Shaping a minibinder against an Opitutae transglutaminase domain protein

The target is a transglutaminase domain protein from Opitutae: MKFRIQHTTHYRYQSPVADSMNDAHLCPVSDSLQNCVEFELHTVPETPAMYRRLDFFLNQVYHFEISAPHTELRVIASSTVETMVDSRELTQPTPTESLKGLERDEQYYDFLHASERVPLEPMFLHEAMEVCSGIDDVRLQIEALMAYVFDEFDYDAEATEVDTPIADALQARHGVCQDFAHVLIALCRSLRIPARYVSGYFWVDPEDRHIAADDNTASHAWVECFLPGIGWLGYDPTHNRLADERYIKVALGRDYADVRPLAGTYRGGGRAQMDVEVQVERLD

The starting design is a 63-residue minibinder: DDEHEFDESGRTDEQSKKIMASAQIVIAKRIIERIEERGLTENEEYKYYVEYLKKKIEYLKNN

Folding the sequences together gives this model.
């Protein structure tokens, strides 16, 4: 499939700010299942210099600075991405014994341990073992954990002990999918399954009214898990499904803190108001 | 100085920690309920674990 993405972030400050320093994870990755054909990043006020680097996880990071006083900042990322159907055999047996030794492999280390947003506590292991009781296949374990997150946190009235009801959290869609991704990662890592956070977009066919329960947001977060013999595979606990060619990856890391779409610092200005608009259009 | 941090989520680090804390509270309560339903509350190992989980829930609610 081929997509055009426009991602606009707009900050409005109560008073002028200066010396803003910004990092953006907005350039989609290119890998065996997707190709970023075109990417542009534009700022208002216009930045005099923009620097691109790779981070530790090989994500593209755009760094820009605005030293002059400004009362607002608009960051406009435009990309064109082609996604491919995954042709790998996804049903081959993956015995849990095959996970043995991955913790000693440098490639998986960061995805097997606690991170800033993903704790590892005995309770995650105990719950994961209960959910996966009698399951000896890694693929089936991940599917059971994903279904657990999807089912148990959709009904969770425990949010009544938090200032934000679950219904209000669903209106802030990006926050809900981020939280589900982190919980699934914690459960997977507790069973020694390498799991990583993915930031990106999810396209919903406008004619598919049975899936379009959301209020026009395309920003999304999900999980990739490593299955020995298969490789990395995408799991979306928000929708309880495998990621497919409608999912556009932007960045990956240990958790959200590694892949913040836009983050940085500024001086002055007081409290900022922030708005995000994402449009994903299918071109073919 | 008056330097500020921001990100696109609109959440502070504290707000993000509270949401994960809520998920942990849900899981801890389910583990406690399961231990009770199985009649394991008089076993010393499970008794210590239930007390640990109750203290963890209280900590997560207050922090």
């Amino acid at each position: 499939m081929k997509f055009r993405i426009q991602h606009t972030t707009h900050y409005r400050y109560q008073s002028p700010v200066a010396d803003s320093m910004n990092d953006a994870h907005l350039c989609p990755v290119s890998d065996s299942l997707q190709n970023c054909v075109e990417f542009e990043l534009h700022t208002v006020p216009e930045t005099p210099a923009m620097y691109r680097r790779l981070d530790f996880f090989l994500n593209q990071v755009y760094h820009f600075e605005i030293s002059a006083p400004h009362t607002e900042l608009r960051v406009i990322a435009s990309s064109t991405v082609e996604t491919m159907v995954d042709s790998r055999e996804l049903t081959q047996p993956t015995p849990t014994e095959s996970l043995k030794g991955l913790e000693r492999d440098e490639q998986y280390y960061d995805f097997l341990h606690a991170s800033e947003r993903v704790p590892l506590e005995p309770m995650f292991l105990h719950e994961a073992m209960e959910v996966c009781s009698g399951i000896d296949d890694v693929r089936l374990q991940i599917e059971a954990l994903m279904a657990y997150v999807f089912d148990e946190f959709d009904y969770d009235a425990e949010a009544t002990e938090v200032d934000t009801p679950i219904a209000d959290a669903l209106q802030a869609r990006h926050g809900v999918c981020q939280d589900f991704a982190h919980v699934l990662i914690a459960l997977c890592r507790s069973l020694r399954i390498p799991a990583r956070y993915v930031s990106g977009y999810f396209w919903v066919d406008p004619e598919d009214r049975h899936i379009a329960a959301d209020d026009n947001t395309a920003s999304h977060a999900w999980v990739e898990c490593f299955l020995p013999g298969i490789g990395w595979l995408g799991y979306d606990p928000t929708h309880n499904r495998l990621a497919d060619e409608r999912y556009i990856k932007v960045a990956l890391g240990r958790d959200y803190a590694d892949v913040r779409p836009l983050a940085g610092t500024y001086r002055g200005g007081g409290r900022a108001q922030m708005d995000v608009e994402v449009q994903v259009e299918r071109l073919d | 100085d008056d330097e500020h941090e921001f990100d696109e989520s609109g959440r502070t680090d504290e707000q993000s920690k509270k949401i994960m804390a809520s998920a942990q509270i849900v899981i801890a309560k389910r583990i406690i309920e399961r231990i009770e339903e199985r009649g394991l509350t008089e076993n010393e190992e499970y008794k210590y674990y239930v007390e640990y989980l109750k203290k963890k829930i209280e900590y997560l609610k207050n922090n």

The binder's short first strand pairs with the target strand around Gly264 and Tyr266. Its first helix lies across target Met123, Phe124, Phe153 and Val183, with charged residues at the margins, and its second helix reaches target Glu121 and His126. Below, residues numbered above 63 belong to the target, and lower numbers belong to the binder unless marked otherwise. Every structure and effect described is computed rather than measured.

The first step is Glu8→Ile, in the loop after the strand, and the modelled interface holds about level. Glu8 hydrogen-bonds to target His7 and Thr9 and pairs its backbone with Leu262. Isoleucine gives up those bonds and only grazes Tyr256, Pro261 and their neighbors, while Glu5 gains a salt bridge to Arg260. The glutamate's bonds seem dispensable, but the starting design remains the current lead.

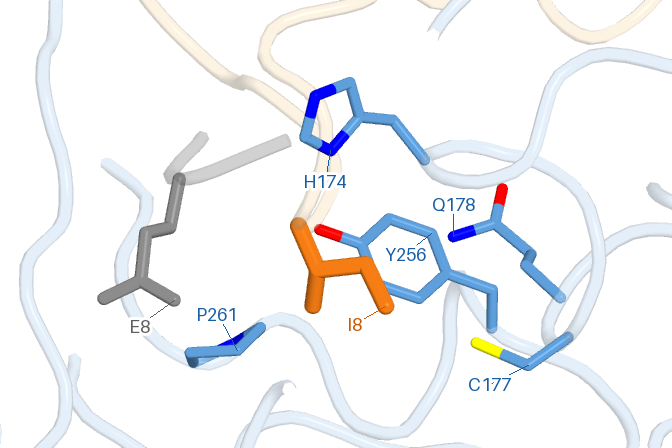
Glu8→Ile near target Gln178, Tyr256 and Pro261, with the old binder overlaid on the new pose, the old side chain gray, the new one orange and target residues blue. Here and below, any dashes link polar atoms that lie close in one sampled model; only those that persist from model to model count as bonds in the text.

With Phe6→His/Asp7→Ala/Tyr49→Asp, the modelled interface deteriorates sharply. On the strand, histidine keeps the backbone bond to Gly264 and adds a hydrogen bond to target Asn22, but loses Phe6's packing along Leu262 to Thr265. Alanine cannot make Asp7's salt bridge to Arg260, and Asp49, on the second helix, lets go of His126. Any of these losses could contribute.

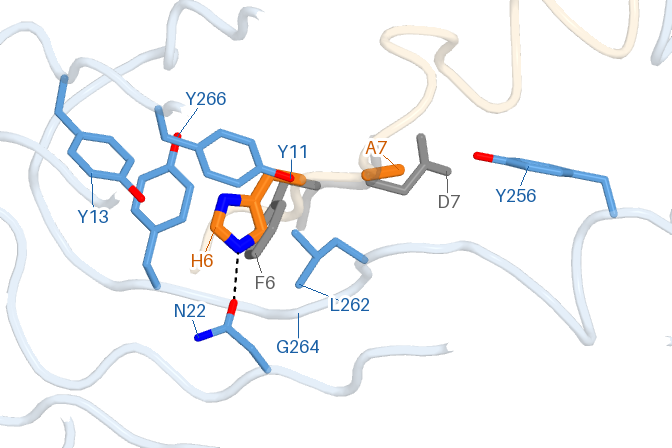
Phe6→His/Asp7→Ala beside target Tyr11, Asn22, Leu262, Gly264 and Tyr266.

Lys61→Met leaves the modelled interface essentially unchanged. Neither side chain keeps contact with the target from this spot near the end of the second helix, and the lysine stays.

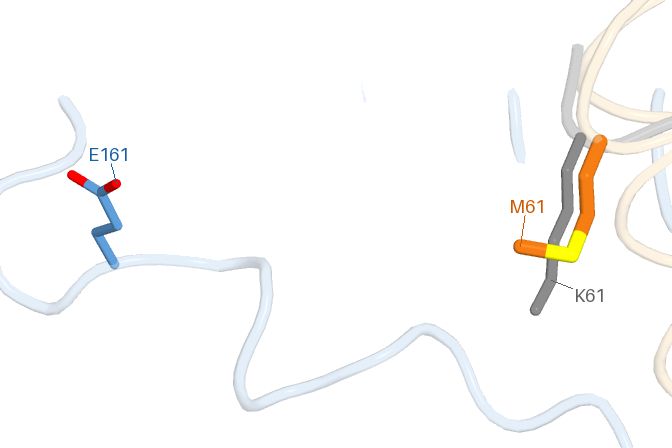
Lys61→Met with target Glu161.

Glu8→Gly is computed to be unfavorable. The backbone bond to Leu262 survives, but the side-chain contacts vanish and Ser9 loses its hydrogen bond to Tyr256. Since isoleucine is tolerated here, the cost probably comes from having no side chain at all, or from glycine loosening the loop.

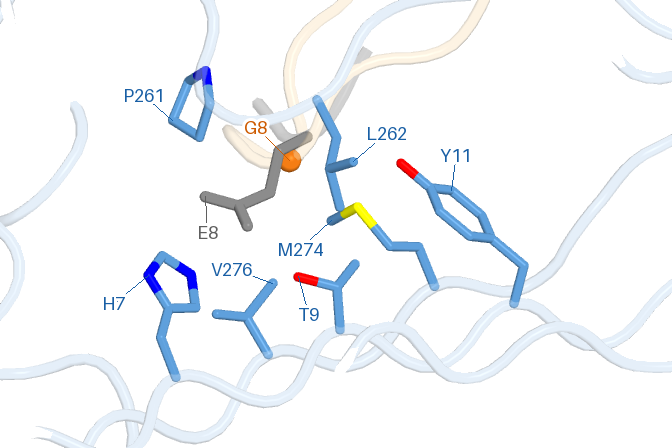
Glu8→Gly among target His7, Thr9, Pro261, Leu262 and Val276.

Lys61→Pro makes no appreciable difference to the prediction and is not kept. Proline often disrupts helices, but this position is off the interface and so close to the chain's end that there may be little to disturb.

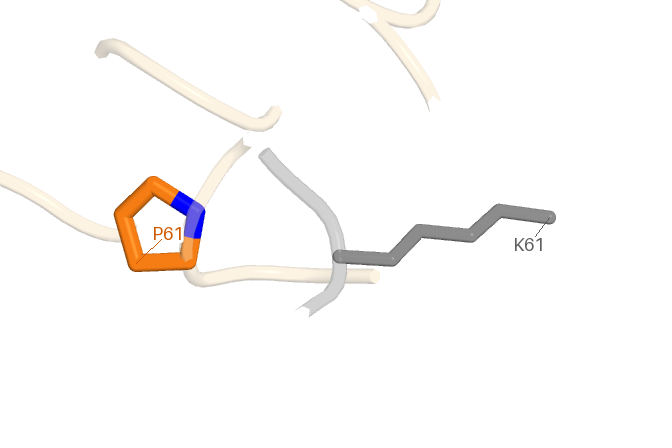
Lys61→Pro, with the old binder overlaid on the new pose and no target residue near enough to draw.

After Met20→Asn, in the first helix, the modelled interface deteriorates badly. Methionine rests against Pro119, His182 and Val183, whereas the shorter, polar asparagine merely brushes Arg117. Asp13 also loses its salt bridge to Arg260. This largely nonpolar patch appears to need a side chain with reach and hydrophobic surface.

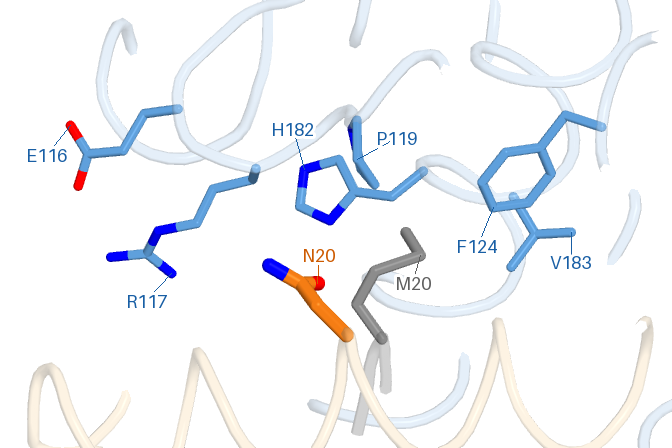
Met20→Asn near target Arg117, Pro119, His182 and Val183.

The combination Gly10→Lys/Arg11→Leu/Gln24→Val is computed to be strongly unfavorable. In the loop, Lys10 gains packing on Gln171 and Met274, but Leu11 forfeits arginine's salt bridge to Asp179 and its hydrogen bond to the Gly175 backbone. In the helix, Val24 touches Met123 and Phe124, as glutamine does. The missing arginine is a plausible cause, though lost glycine flexibility or valine's poor fit to helices could also matter.

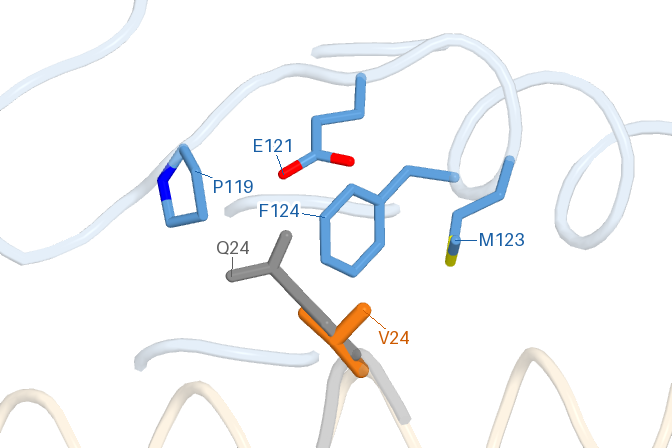
Gln24→Val beside target Pro119, Glu121, Met123 and Phe124.

With Gln24→Met alone, the modelled interface improves. Methionine keeps the contacts with Met123 and Phe124 and extends to Glu121, although Met20 slips off Val183. A flexible nonpolar chain probably suits these hydrophobic neighbors better than an amide does. This design becomes the current lead.

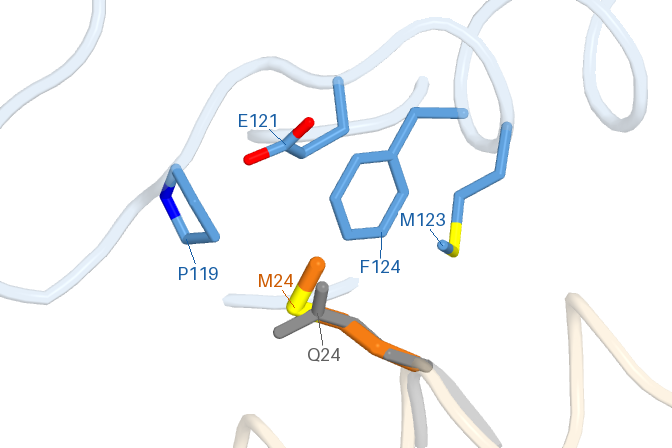
Gln24→Met beside target Glu121, Met123 and Phe124.

Next comes Asp2→Glu/Arg11→Tyr/Asp13→Asn, and the modelled interface deteriorates. Glu2 preserves the backbone pairing with Gly268. Tyr11 of the binder hydrogen-bonds to the Gln171 backbone but has no charge to offer Asp179. Asn13, early in the first helix, escapes a like-charge encounter with Glu116, yet trades salt bridges to Arg117 and Arg260 for a hydrogen bond to Arg117. Lost charge pairing is a likely explanation, though no one replacement can be singled out.

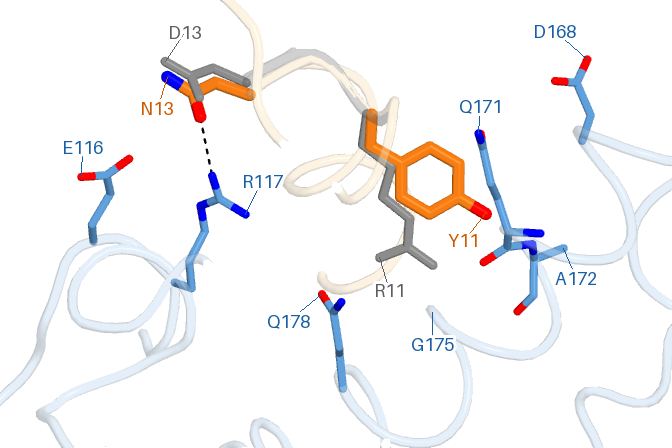
Arg11→Tyr/Asp13→Asn near target Glu116, Arg117, Gln171 and Gly175.

Glu3→Trp/Lys29→Glu/Tyr49→Phe is computed to be favorable. Where Glu3 only skims the target strand, tryptophan lies against Thr265, Tyr266, Arg267 and target Asp19. Position 29, in the first helix, has no lasting contact before or after. Phe49 keeps His126 and adds Pro122, while nearby Tyr52 picks up Glu121 and Pro122. Broader packing may explain the gain, but it belongs to the group, and all three replacements enter the current lead.

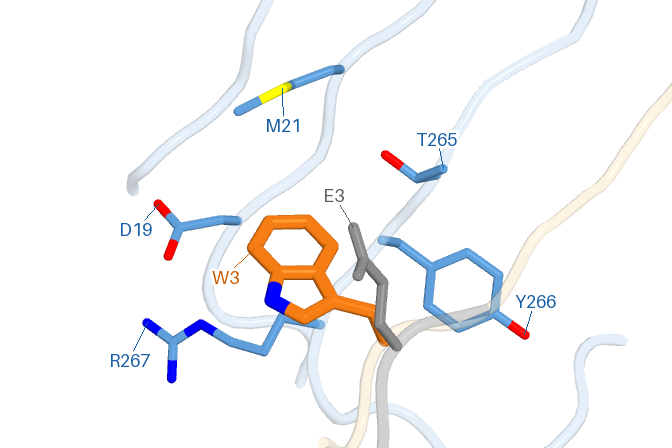
Glu3→Trp against target Asp19, Thr265, Tyr266 and Arg267.

The modelled interface improves with Ala23→Phe, in the middle of the first helix. Alanine reaches only Phe153, while the new ring also meets Asp179, Phe180 and Val183. It seems to fill spare room lined with aromatic and aliphatic side chains. Phe23 is carried forward.

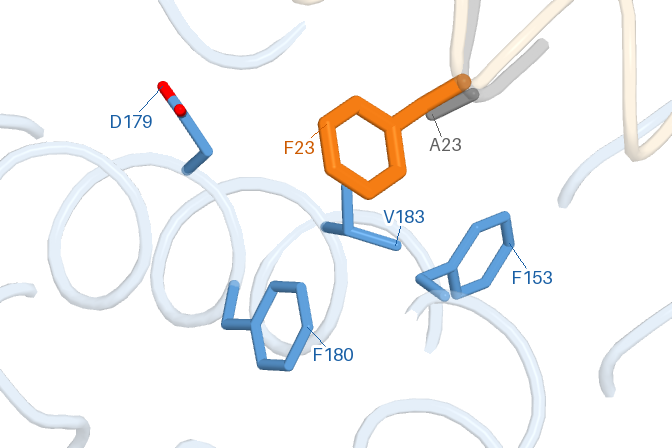
Ala23→Phe among target Phe153, Asp179, Phe180 and Val183.

Trp3→Thr has little computed effect. Threonine makes only glancing contact with Thr265, Tyr266 and Arg267, so tryptophan's broad packing looks optional and may not be what drove the earlier joint gain. The current lead keeps Trp3.

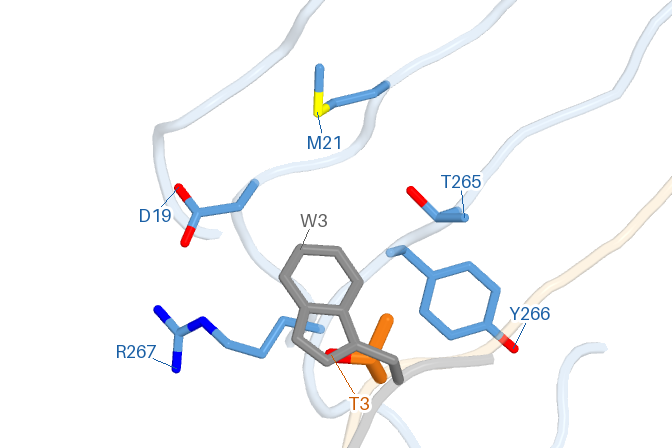
Trp3→Thr beside target Asp19, Thr265, Tyr266 and Arg267.

For Glu5→Asp, the prediction stays about where it was. Both acids sit on the strand in only faint contact with Gly264 and Thr265, so shortening the side chain has little to affect. Glu5 remains.

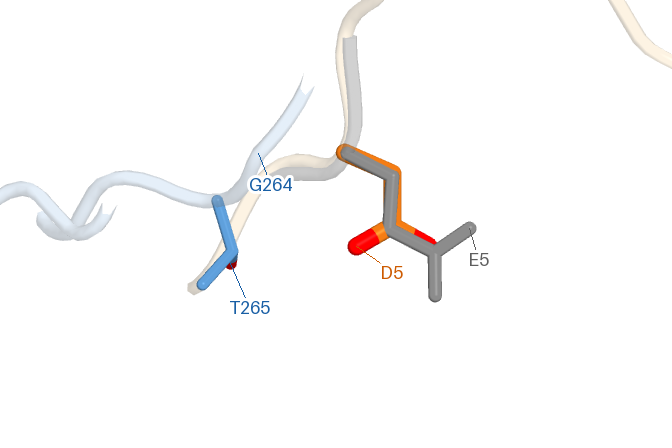
Glu5→Asp next to target Gly264 and Thr265.

Tyr52→Glu, on the second helix, is computed to be roughly neutral and is not adopted. The hydrogen bond to Glu121 and the packing on Pro122 both disappear with nothing in their place, which suggests that these contacts contribute little.

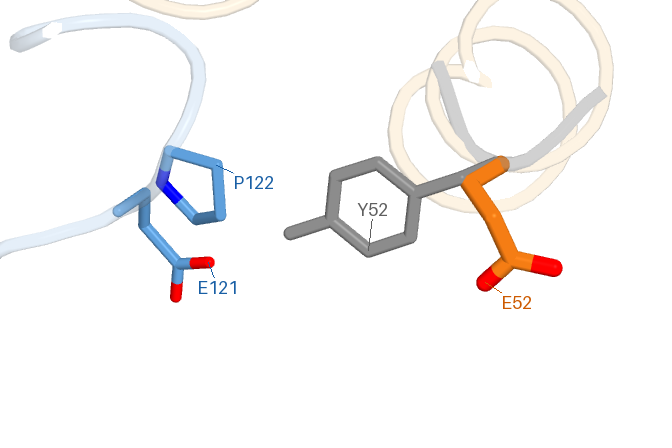
Tyr52→Glu near target Glu121 and Pro122.

On making Ile27→Trp, the modelled interface deteriorates steeply. Tryptophan retains isoleucine's contacts with Met123, Phe124, Glu127 and Phe153, and adds Leu187 and a hydrogen bond to Tyr148. Earlier in the same helix, however, Ile19 loses Asp179, and Met20 loses Pro119 and His182. The large ring may be levering the helix out of its seat.

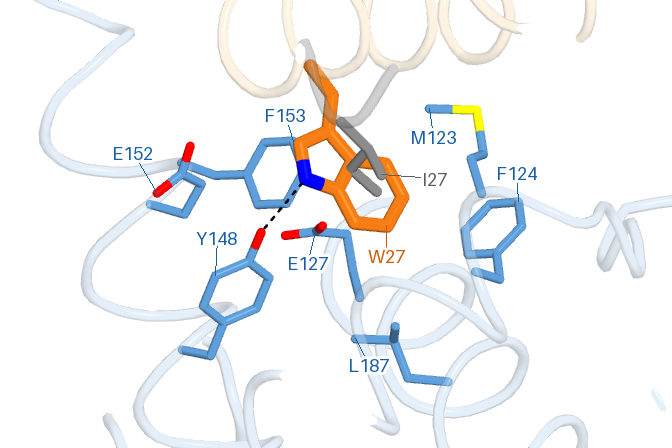
Ile27→Trp among target Met123, Phe124, Tyr148, Phe153 and Leu187.

Arg30→Leu neither helps nor hurts the modelled interface noticeably. Leucine still packs against Glu152 from the first helix, but loses the salt bridge and the hydrogen bond to that residue's backbone. This charge pair appears expendable, and the current lead stands.

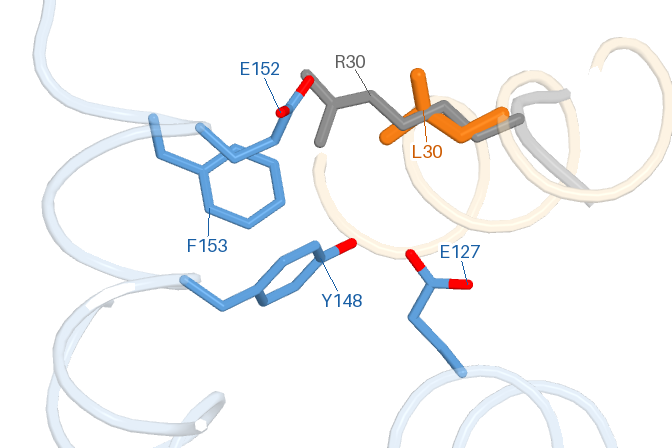
Arg30→Leu near target Glu127, Tyr148, Glu152 and Phe153.

The best design overall carries Glu3→Trp/Ala23→Phe/Gln24→Met/Lys29→Glu/Tyr49→Phe, and its interface is confidently predicted and computed to be far better than the starting one: DDWHEFDESGRTDEQSKKIMASFMIVIAERIIERIEERGLTENEEYKYFVEYLKKKIEYLKNN

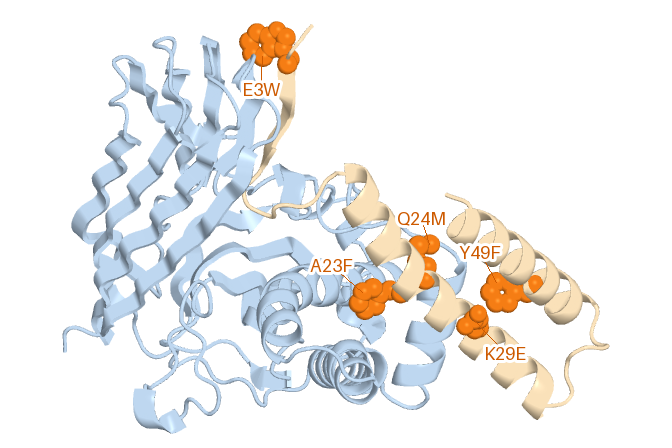
The whole final complex, with the target pale blue, the binder pale orange and the side chains that differ from the start shown as orange spheres.

For this target, the predictions favor a well-fitted hydrophobic face on the binder's first helix: a long nonpolar Met20 against Pro119, His182 and Val183, an aromatic Phe23 beside Phe153 and Phe180, a flexible Met24 on Met123 and Phe124, and a moderately sized Ile27. They also support keeping the paired strand with Phe6 and Asp7, the charges of Arg11 and Asp13 opposite Asp179 and Arg117, and an aromatic residue at 49, though that evidence comes only from grouped replacements. Binder positions 3, 5, 30, 52 and 61 tolerate the alternatives tried. The predictions argue against glycine at 8, a short polar residue at 20, and a ring as large as tryptophan at 27, even when it adds contacts.